The target is the flagellar biosynthesis protein FlgN from an unclassified Spirochaetota bacterium, possibly a single domain of it. Its site is mostly helical, with some adjoining loop residues, and mixes nonpolar and charged side chains.

Target sequence: MQPDLLAKRIRENLVSQKKRLEDYLKILEVEEEDILKVDADKLVSHINLEKDIIEDISSFKRILEPLEKMYDSSPYKKDESLFSLKSSLDKLTSEVKIKSNKNKEKLGVVIEKIKIDLNKVNNKNRMFGSYANSVDSKHIDIRS

Starting binder, a 112-residue nanobody: EVQLVESGGGLVQAGGSLRLSCVASGIIFDDNILAWYRQPPGNERDWVATILGGSTAYADSVKGRFTVSRDNAKNTLYLQMNSLEPEDTATYYCWDYDAKIWGQGTLVTVSS

Folding the sequences together gives this model.
């Protein structure tokens, strides 16, 4: 009776964490597309959803730790399905971390390219204003 | 809708004892996960003890000194704190995981 309750509550917790990690991966997949489109409003929405998911996972982990202490001290047989589920969580966590880091890198590249392109436009505008004194600058696009 | 109210905090000298109570406004069941947390001044909230049915777990820092228990007839969670140390100074909170609610906290001060 009591061992079934512990295993049940641990399994519920692990399943909830797994679901939130799966949600996180889905958000990161859509986020990759929105980074390439430079859609700032959608990117902010993704960040807020990710924060909510991280907070939920942290809450689940906070309660899981004492439950595992109870379970580990118990003289009852281990439920093999909990080990398998934990292994699945470790794999999902690694996938989320890898994808999140890749998206951060892609976003950084996109932002830097935008900064460079804006500087080129501003420099062309300044050079256009000094064009009357120009030398060998006819290769430079005057378009802003 | 459940509300939790802690009581029993106060000032105690090192080596002393206190018993905290957490009274729920609704029925608490054996399969509710109930816990004590504490927040030392200027620090984050730390886990102290959890009870589920007849099973308990404790943070290493309080194991052997603190005992969590429940009285379902009174809808009350207890924390018996013995051999108190100045490091035990904190606001103590009870928590019902299933109801997702915290109590308001009760301050425990352990003087050296």
């Amino acid at each position: 009776m009591q061992p079934d309750l512990l295993a049940k509550r641990i399994r519920e917790n692990l399943v909830s964490q797994k679901k939130r990690l799966e949600d996180y991966l889905k958000i990161l997949e859509v986020e990759e597309e929105d980074i390439l489109k430079v859609d700032a409003d959608k990117l902010v929405s993704h960040i807020n959803l990710e924060k909510d998911i991280i907070e939920d996972i942290s809450s689940f982990k906070r309660i899981l730790e004492p439950l595992e202490k109870m379970y580990d001290s118990s003289p009852y047989k281990k439920d093999e399905s909990l080990f398998s589920l934990k292994s699945s969580l470790d794999k999902l966590t690694s996938e989320v971390k890898i994808k999140s880091n890749k998206n951060k890198e892609k976003l950084g590249v996109v932002i830097e390219k935008i900064k460079i392109d804006l500087n080129k436009v501003n420099n062309k505008n300044r050079m256009f204003g000094s064009y009357a004194n120009s030398v060998d600058s006819k290769h430079i696009d005057i378009r802003s | 809708e459940v509300q939790l109210v802690e009581s029993g905090g106060g000032l105690v000298q090192a080596g002393g004892s206190l018993r905290l109570s957490c009274v729920a406004s609704g029925i608490i069941f054996d399969d509710n996960i109930l816990a004590w947390y504490r927040q030392p001044p200027g620090n984050e909230r730390d886990w102290v003890a959890t009870i589920l049915g007849g099973s308990t777990a404790y943070a290493d820092s309080v194991k052997g000194r603190f005992t969590v228990s429940r009285d379902n007839a009174k809808n009350t969670l207890y924390l018996q704190m013995n051999s108190l140390e100045p490091e035990d100074t904190a606001t103590y909170y009870c928590w019902d995981y299933d109801a997702k609610i915290w109590g308001q906290g009760t301050l425990v001060t352990v003087s050296s």

Nothing here has been measured: the structures are computed, and every statement about binding is inferred from them. Numbering runs sequentially along each chain, without an antibody scheme, and CDR1 to CDR3 are the binder's variable loops. Each variant is made from and compared with the template, the best design so far.

What does Asp31→Met/Thr56→Trp do to the starting binder? In CDR1, Asp31 rests against target Leu5 and has a backbone hydrogen bond to target Arg9. In CDR2, Thr56 only grazes target Met70.

Prediction: The effect is strongly negative, and the variant cannot be placed reliably on the target. Losing an acid near Arg9 or adding bulk near Met70 could be responsible.

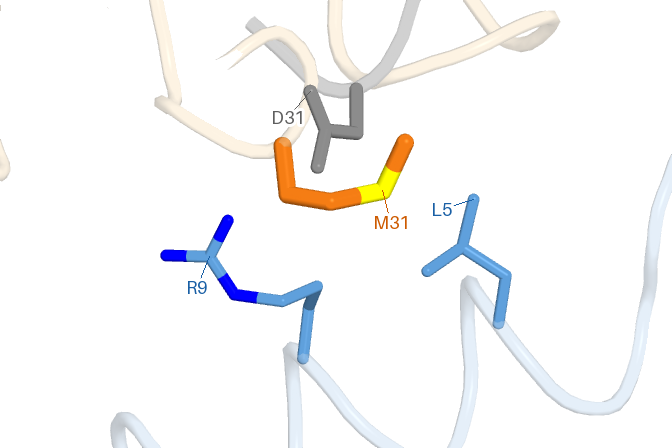
Asp31→Met with target Leu5 and Arg9, the old side chain in gray, the new in orange and target residues in blue. Dashes in these pictures mark polar contacts in a single prediction; the text goes by what most predictions agree on, which may be fewer bonds.

How does Leu52→Phe/Tyr97→Trp fare? Leu52 in CDR2 contacts target Leu5, Arg9 and Met70, while Tyr97 in CDR3 lies against target Ile63.

Prediction: A large negative effect results, with no dependable binding arrangement. Both side chains grow, so crowding is plausible, but this pair alone cannot say where.

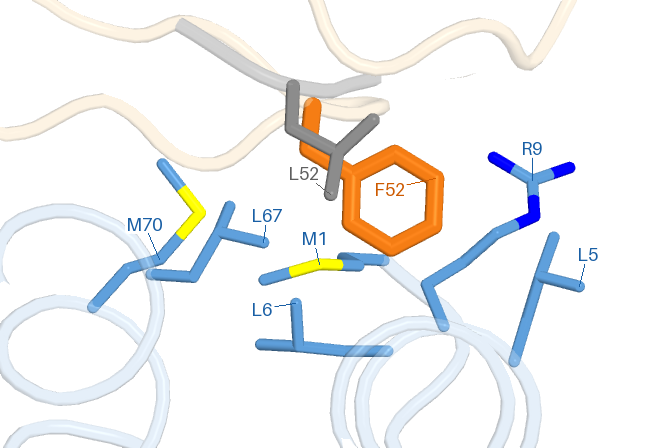
Leu52→Phe with target Met1, Leu5, Leu6, Arg9, Leu67 and Met70.

What follows from Ile33→Glu/Tyr97→Met? Ile33 in CDR1 touches target Arg9, Ile63 and Leu67, and binder Tyr97 also meets Ile63.

Prediction: The effect is sharply negative, and the binder's position becomes uncertain. Burying a charge against Ile63 and Leu67 may cost more than nearby Arg9 repays, though Met97 could contribute.

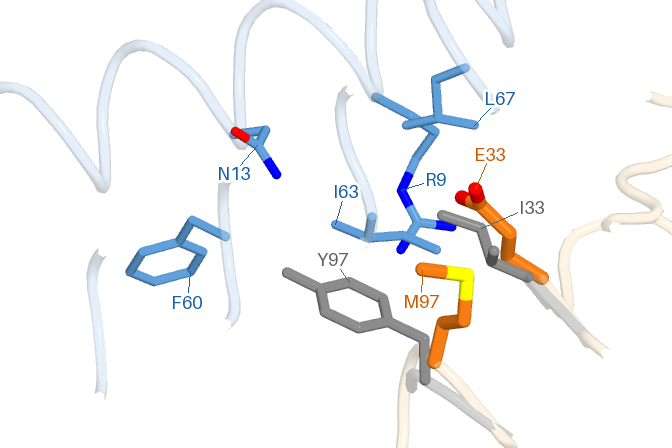
Ile33→Glu/Tyr97→Met laid onto the template's pose, with target Arg9, Asn13, Phe60, Ile63 and Leu67.

What about Ser55→Thr/Tyr58→Phe in CDR2? Ser55 sits against target Met70, and Tyr58 has a backbone hydrogen bond to target Lys69.

Prediction: The pair has a negative effect, and no trustworthy contacts emerge. Phenylalanine could make the same backbone bond, so the old contacts offer little explanation.

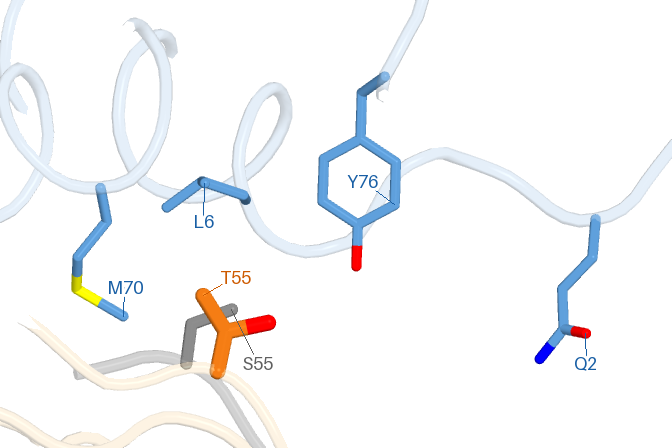
Ser55→Thr with target Gln2, Leu6, Met70 and Tyr76.

What does Leu52→Phe do alone, replacing the leucine that meets target Leu5, Arg9 and Met70?

Prediction: The effect is about neutral, so the template stays. The ring keeps Arg9 and Met70 and trades Leu5 for target Met1 and Leu6, while binder Lys63 nears the like-charged target Lys69. Since phenylalanine is tolerated, the earlier loss with Leu52→Phe/Tyr97→Trp probably involves Trp97, alone or in combination.

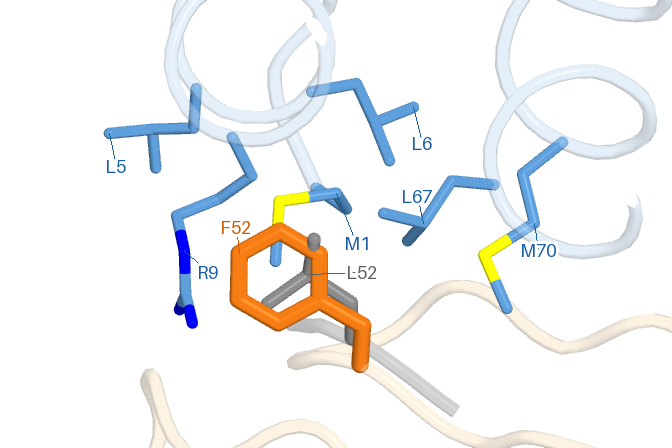
Leu52→Phe with target Met1, Leu5, Leu6, Arg9, Leu67 and Met70.

How does the binder respond to Thr50→Arg/Ala57→Thr? Both original CDR2 residues lie against target Pro66 and Met70.

Prediction: The effect is strongly negative, leaving no well-defined complex. A long, charged arginine seems ill suited to this nonpolar patch, although Thr57 might also crowd it.

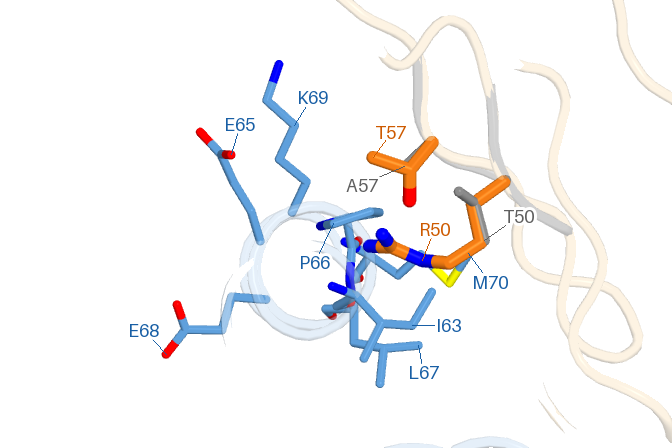
Thr50→Arg/Ala57→Thr laid onto the template's pose, with target residues including Ile63, Pro66, Leu67 and Met70.

What comes of Ile51→Asn/Tyr58→Ala in CDR2? Ile51 only brushes target Met70, and Tyr58 makes its backbone hydrogen bond to target Lys69.

Prediction: A negative effect is expected, and the binder's placement is unreliable. The contacts do not explain this; the two side chains might support the nanobody's own fold.

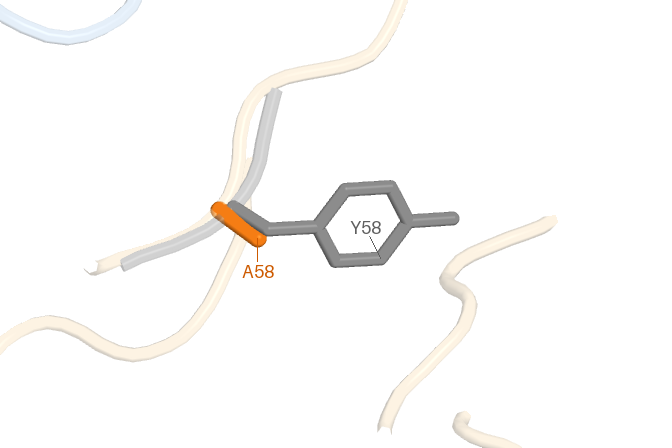
Tyr58→Ala, with no target residue close enough to draw.

What happens with Phe29→Asp, at a CDR1 position lacking steady contact with the target?

Prediction: The effect is essentially neutral, and the replacement is not kept. Asp29 finds no steady partner either, which probably explains why so different a side chain matters so little.

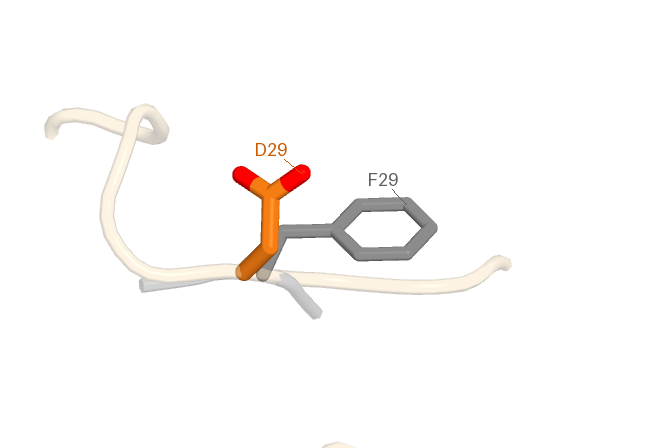
Phe29→Asp, with no target residue close enough to draw.

How does Tyr97→Asn fare, exchanging the CDR3 ring that lies on target Ile63 for a small amide?

Prediction: The effect is positive, and this variant becomes the template. Asn97 still touches Ile63, while binder Trp95 loses its contact there. A smaller residue may let the loop settle more comfortably, but the contacts reveal no clear cause.

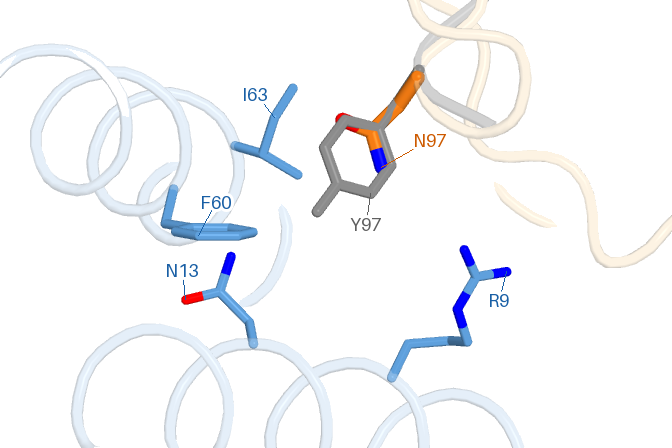
Tyr97→Asn with target Arg9, Asn13, Phe60 and Ile63.

What does Asp31→Leu/Thr56→Ser do to this template? Binder Asp31 touches target Leu5 and has its backbone hydrogen bond to target Arg9, while binder Thr56 skims target Met70.

Prediction: The effect is heavily negative, with no credible docking arrangement. Both pairs that make position 31 nonpolar have lost ground, with very different residues at 56. That suggests aspartate is useful near Arg9, though neither variant isolates it.

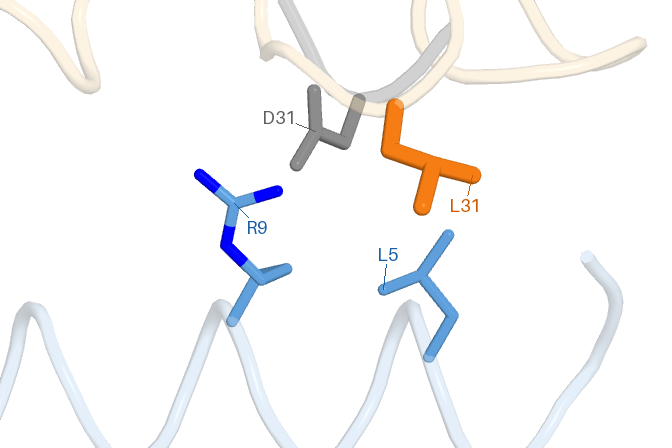
Asp31→Leu with target Leu5 and Arg9.

What follows from Thr50→Ile/Leu52→Phe in CDR2? Thr50 meets target Pro66 and Met70, and Leu52 now touches target Leu5, Leu6, Arg9 and Met70.

Prediction: Together they have a positive effect, and both join Asn97 in the template. Ile50 keeps the threonine's partners and adds target Ile63 and Leu67, while Phe52 keeps the leucine's. Binder Tyr37 now rests on target Arg62 and hydrogen-bonds to its backbone. The gain comes despite binder Asp46 nearing the like-charged target Glu65, and despite the loss of the binder-to-target contacts Asp31–Leu5, Ala57–Pro66 and Tyr58–Lys69. Isoleucine plausibly covers the nonpolar patch more fully, but it is not tested apart from Phe52.

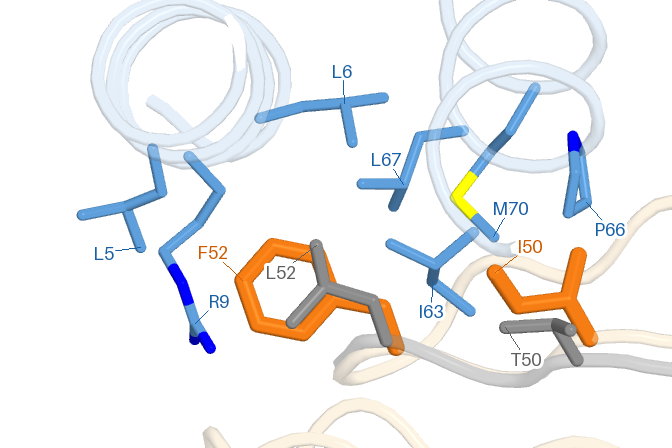
Thr50→Ile/Leu52→Phe with target Leu5, Leu6, Arg9, Ile63, Pro66, Leu67 and Met70.

What about Ser55→Met, lengthening the CDR2 residue that rests on target Met70?

Prediction: The effect is roughly neutral, and the template keeps serine. Met55 reaches target Met1 and Leu6 as well as Met70. Perhaps the cost of ordering a flexible side chain offsets the added contact.

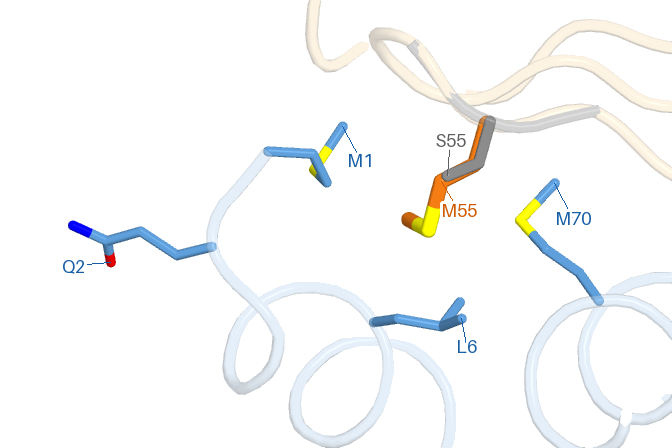
Ser55→Met with target Met1, Gln2, Leu6 and Met70.

How does Ser55→Met/Asn97→Tyr fare? In the template, Ser55 touches target Met70 and Asn97 touches target Ile63.

Prediction: A positive effect makes this variant the template. Met55 contacts target Met1, Met70, Ser74 and Tyr76. Tyr97 lies against target Ile63 and Leu67 and hydrogen-bonds to the Ile63 backbone. Binder Glu44 gains a salt bridge to target Arg62, and binder Ile33 trades Ile63 for target Leu5 and Leu6. Binder Ile50 and Phe52 let go of target Ile63 and Arg9, respectively.

Because Met55 alone is neutral, tyrosine appears to help in this setting, although removing it helped the starting binder. The remodelled CDR2 may seat the nanobody so that the ring finds a better fit.

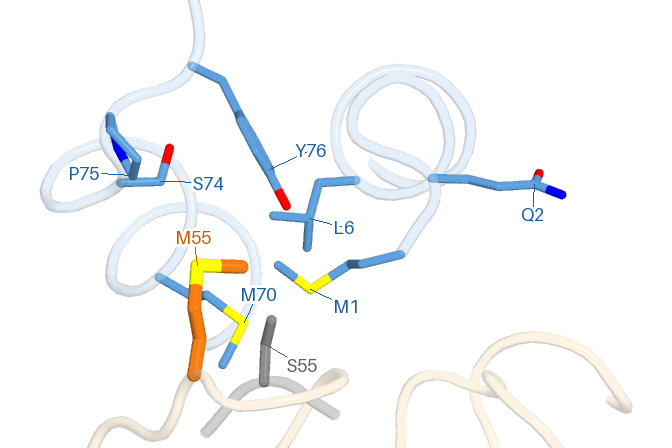
Ser55→Met with target Met1, Gln2, Leu6, Met70, Ser74, Pro75 and Tyr76.

What comes of Phe52→Thr/Tyr97→Trp? Binder Phe52 covers target Met1, Gln2, Leu5, Leu6 and Met70. Binder Tyr97 touches target Ile63 and Leu67 and bonds to the Ile63 backbone.

Prediction: The effect is strongly negative. Thr52 retains only Met1 and Met70, and Trp97 adds target Arg9 and Pro66 but lacks the hydrogen bond. Binder Tyr37 gains contact with Pro66 and a bond to the Ile63 backbone, while binder Trp47 loses its bond to target Glu65. Reduced coverage at 52 and extra bulk at 97 could both contribute.

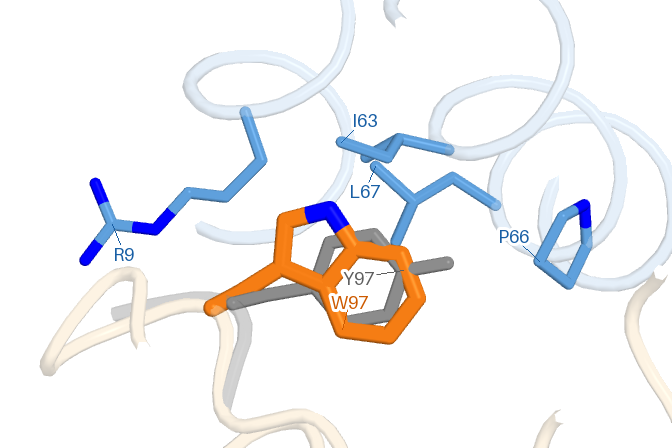
Tyr97→Trp with target Arg9, Ile63, Pro66 and Leu67.

What does Trp95→Phe/Lys100→Met do in CDR3? In the current template, Trp95 touches target Ile63 and Lys100 forms a salt bridge with target Glu12.

Prediction: The net effect is about neutral, and neither replacement is kept. Both new residues lie against Ile63. Nonpolar contact may make up for the lost salt bridge, or the bridge may contribute little.

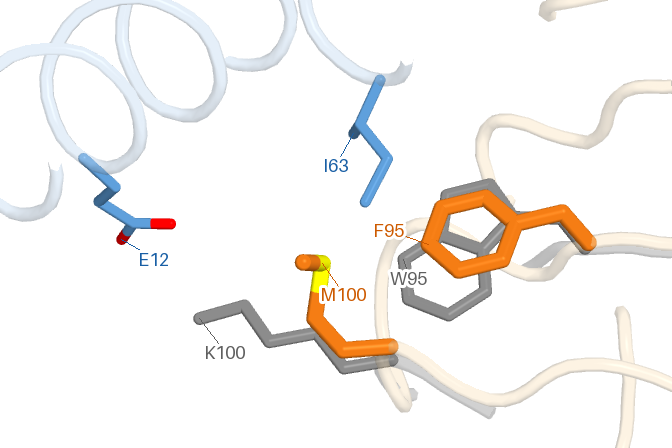
Trp95→Phe/Lys100→Met with target Glu12 and Ile63.

How does the binder respond to Ile33→Arg/Ile50→Leu? Its Ile33 touches target Leu5, Leu6, Arg9 and Leu67, and its Ile50 touches target Pro66, Leu67 and Met70.

Prediction: A large negative effect follows, and the complex is no longer reliably modelled. Arginine would put a positive charge among leucines and beside Arg9, a likely penalty, though the altered branching at 50 may also matter.

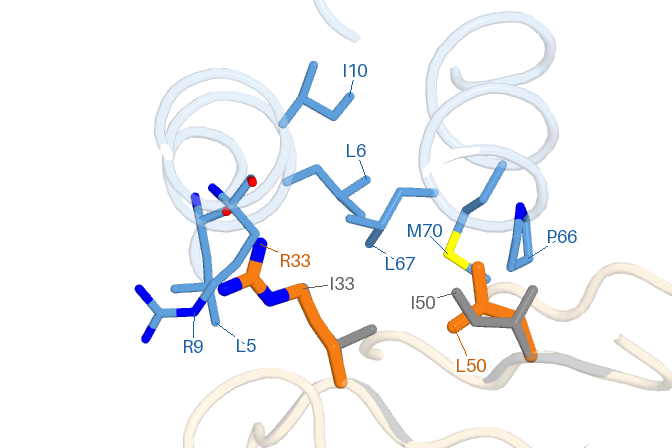
Ile33→Arg/Ile50→Leu laid onto the template's pose, with target Leu5, Leu6, Arg9, Ile10, Pro66, Leu67 and Met70.

What happens with Asp30→Glu, at a CDR1 position with no consistent target partner?

Prediction: The effect is close to neutral, leaving the template unchanged. Glu30 also lacks a steady contact and keeps the same charge, which probably explains the result. Elsewhere, binder Tyr37 bonds to the backbone of target Ile63, binder Lys100 nears the like-charged target Arg9, and binder Phe52 loses target Met1.

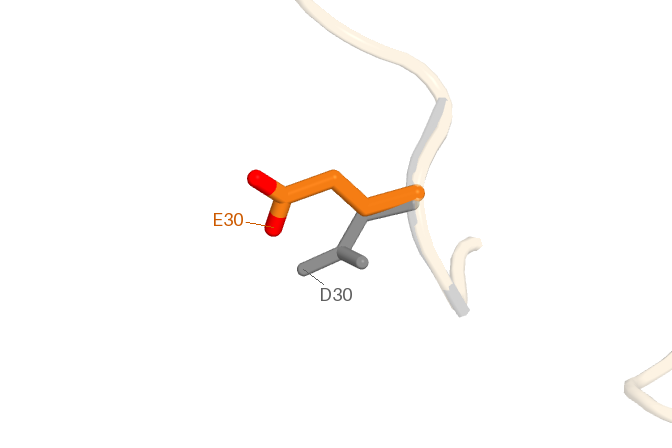
Asp30→Glu, with no target residue close enough to draw.

The best design overall comes from the Ser55→Met/Asn97→Tyr variant. With tyrosine restored at 97, it differs from the start by Thr50→Ile/Leu52→Phe/Ser55→Met. The predicted effect relative to the start is strongly positive, and the interface is modelled with confidence.

Final sequence: EVQLVESGGGLVQAGGSLRLSCVASGIIFDDNILAWYRQPPGNERDWVAIIFGGMTAYADSVKGRFTVSRDNAKNTLYLQMNSLEPEDTATYYCWDYDAKIWGQGTLVTVSS

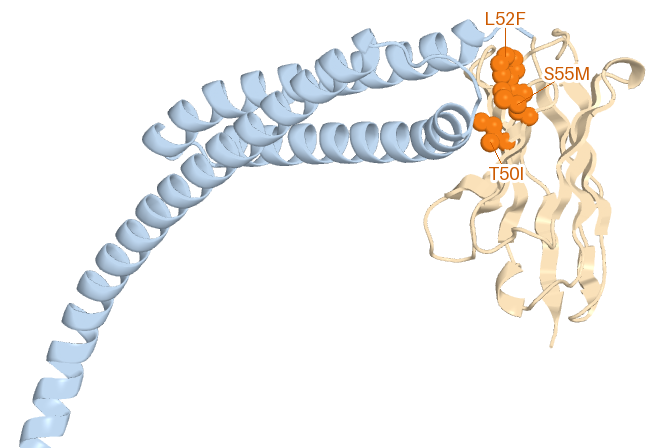
The final complex, with the target pale blue, the binder pale orange and the side chains that differ from the start as orange spheres.

Against this target, the predictions favor broad nonpolar coverage. Binder Ile33 meets target Leu5, Leu6 and Leu67, and binder Ile50 meets target Pro66, Leu67 and Met70. An aromatic ring at 52 covers the target's N-terminal residues, and a long nonpolar chain at 55 reaches toward target Tyr76, although neither helps when introduced alone. With these in place, position 97 favors tyrosine, which combines contact with target Ile63 and a hydrogen bond to its backbone. Binder Trp47, Trp95 and Trp102 add further aromatic contact.

Around this patch, the favored model pairs opposite charges: binder Glu44, Asp60 and Asp98 with target Arg62, Lys69 and Arg9, respectively. Binder Lys100 appears replaceable, at least alongside Phe95, and positions 29 and 30 tolerate the acids tried.

The predictions disfavor variants with a charge at binder position 33, arginine at 50, a nonpolar residue at 31, threonine at 52, tryptophan or methionine at 97, or a replacement for Tyr58. All of these cautions come from paired replacements, so the share of each residue remains uncertain.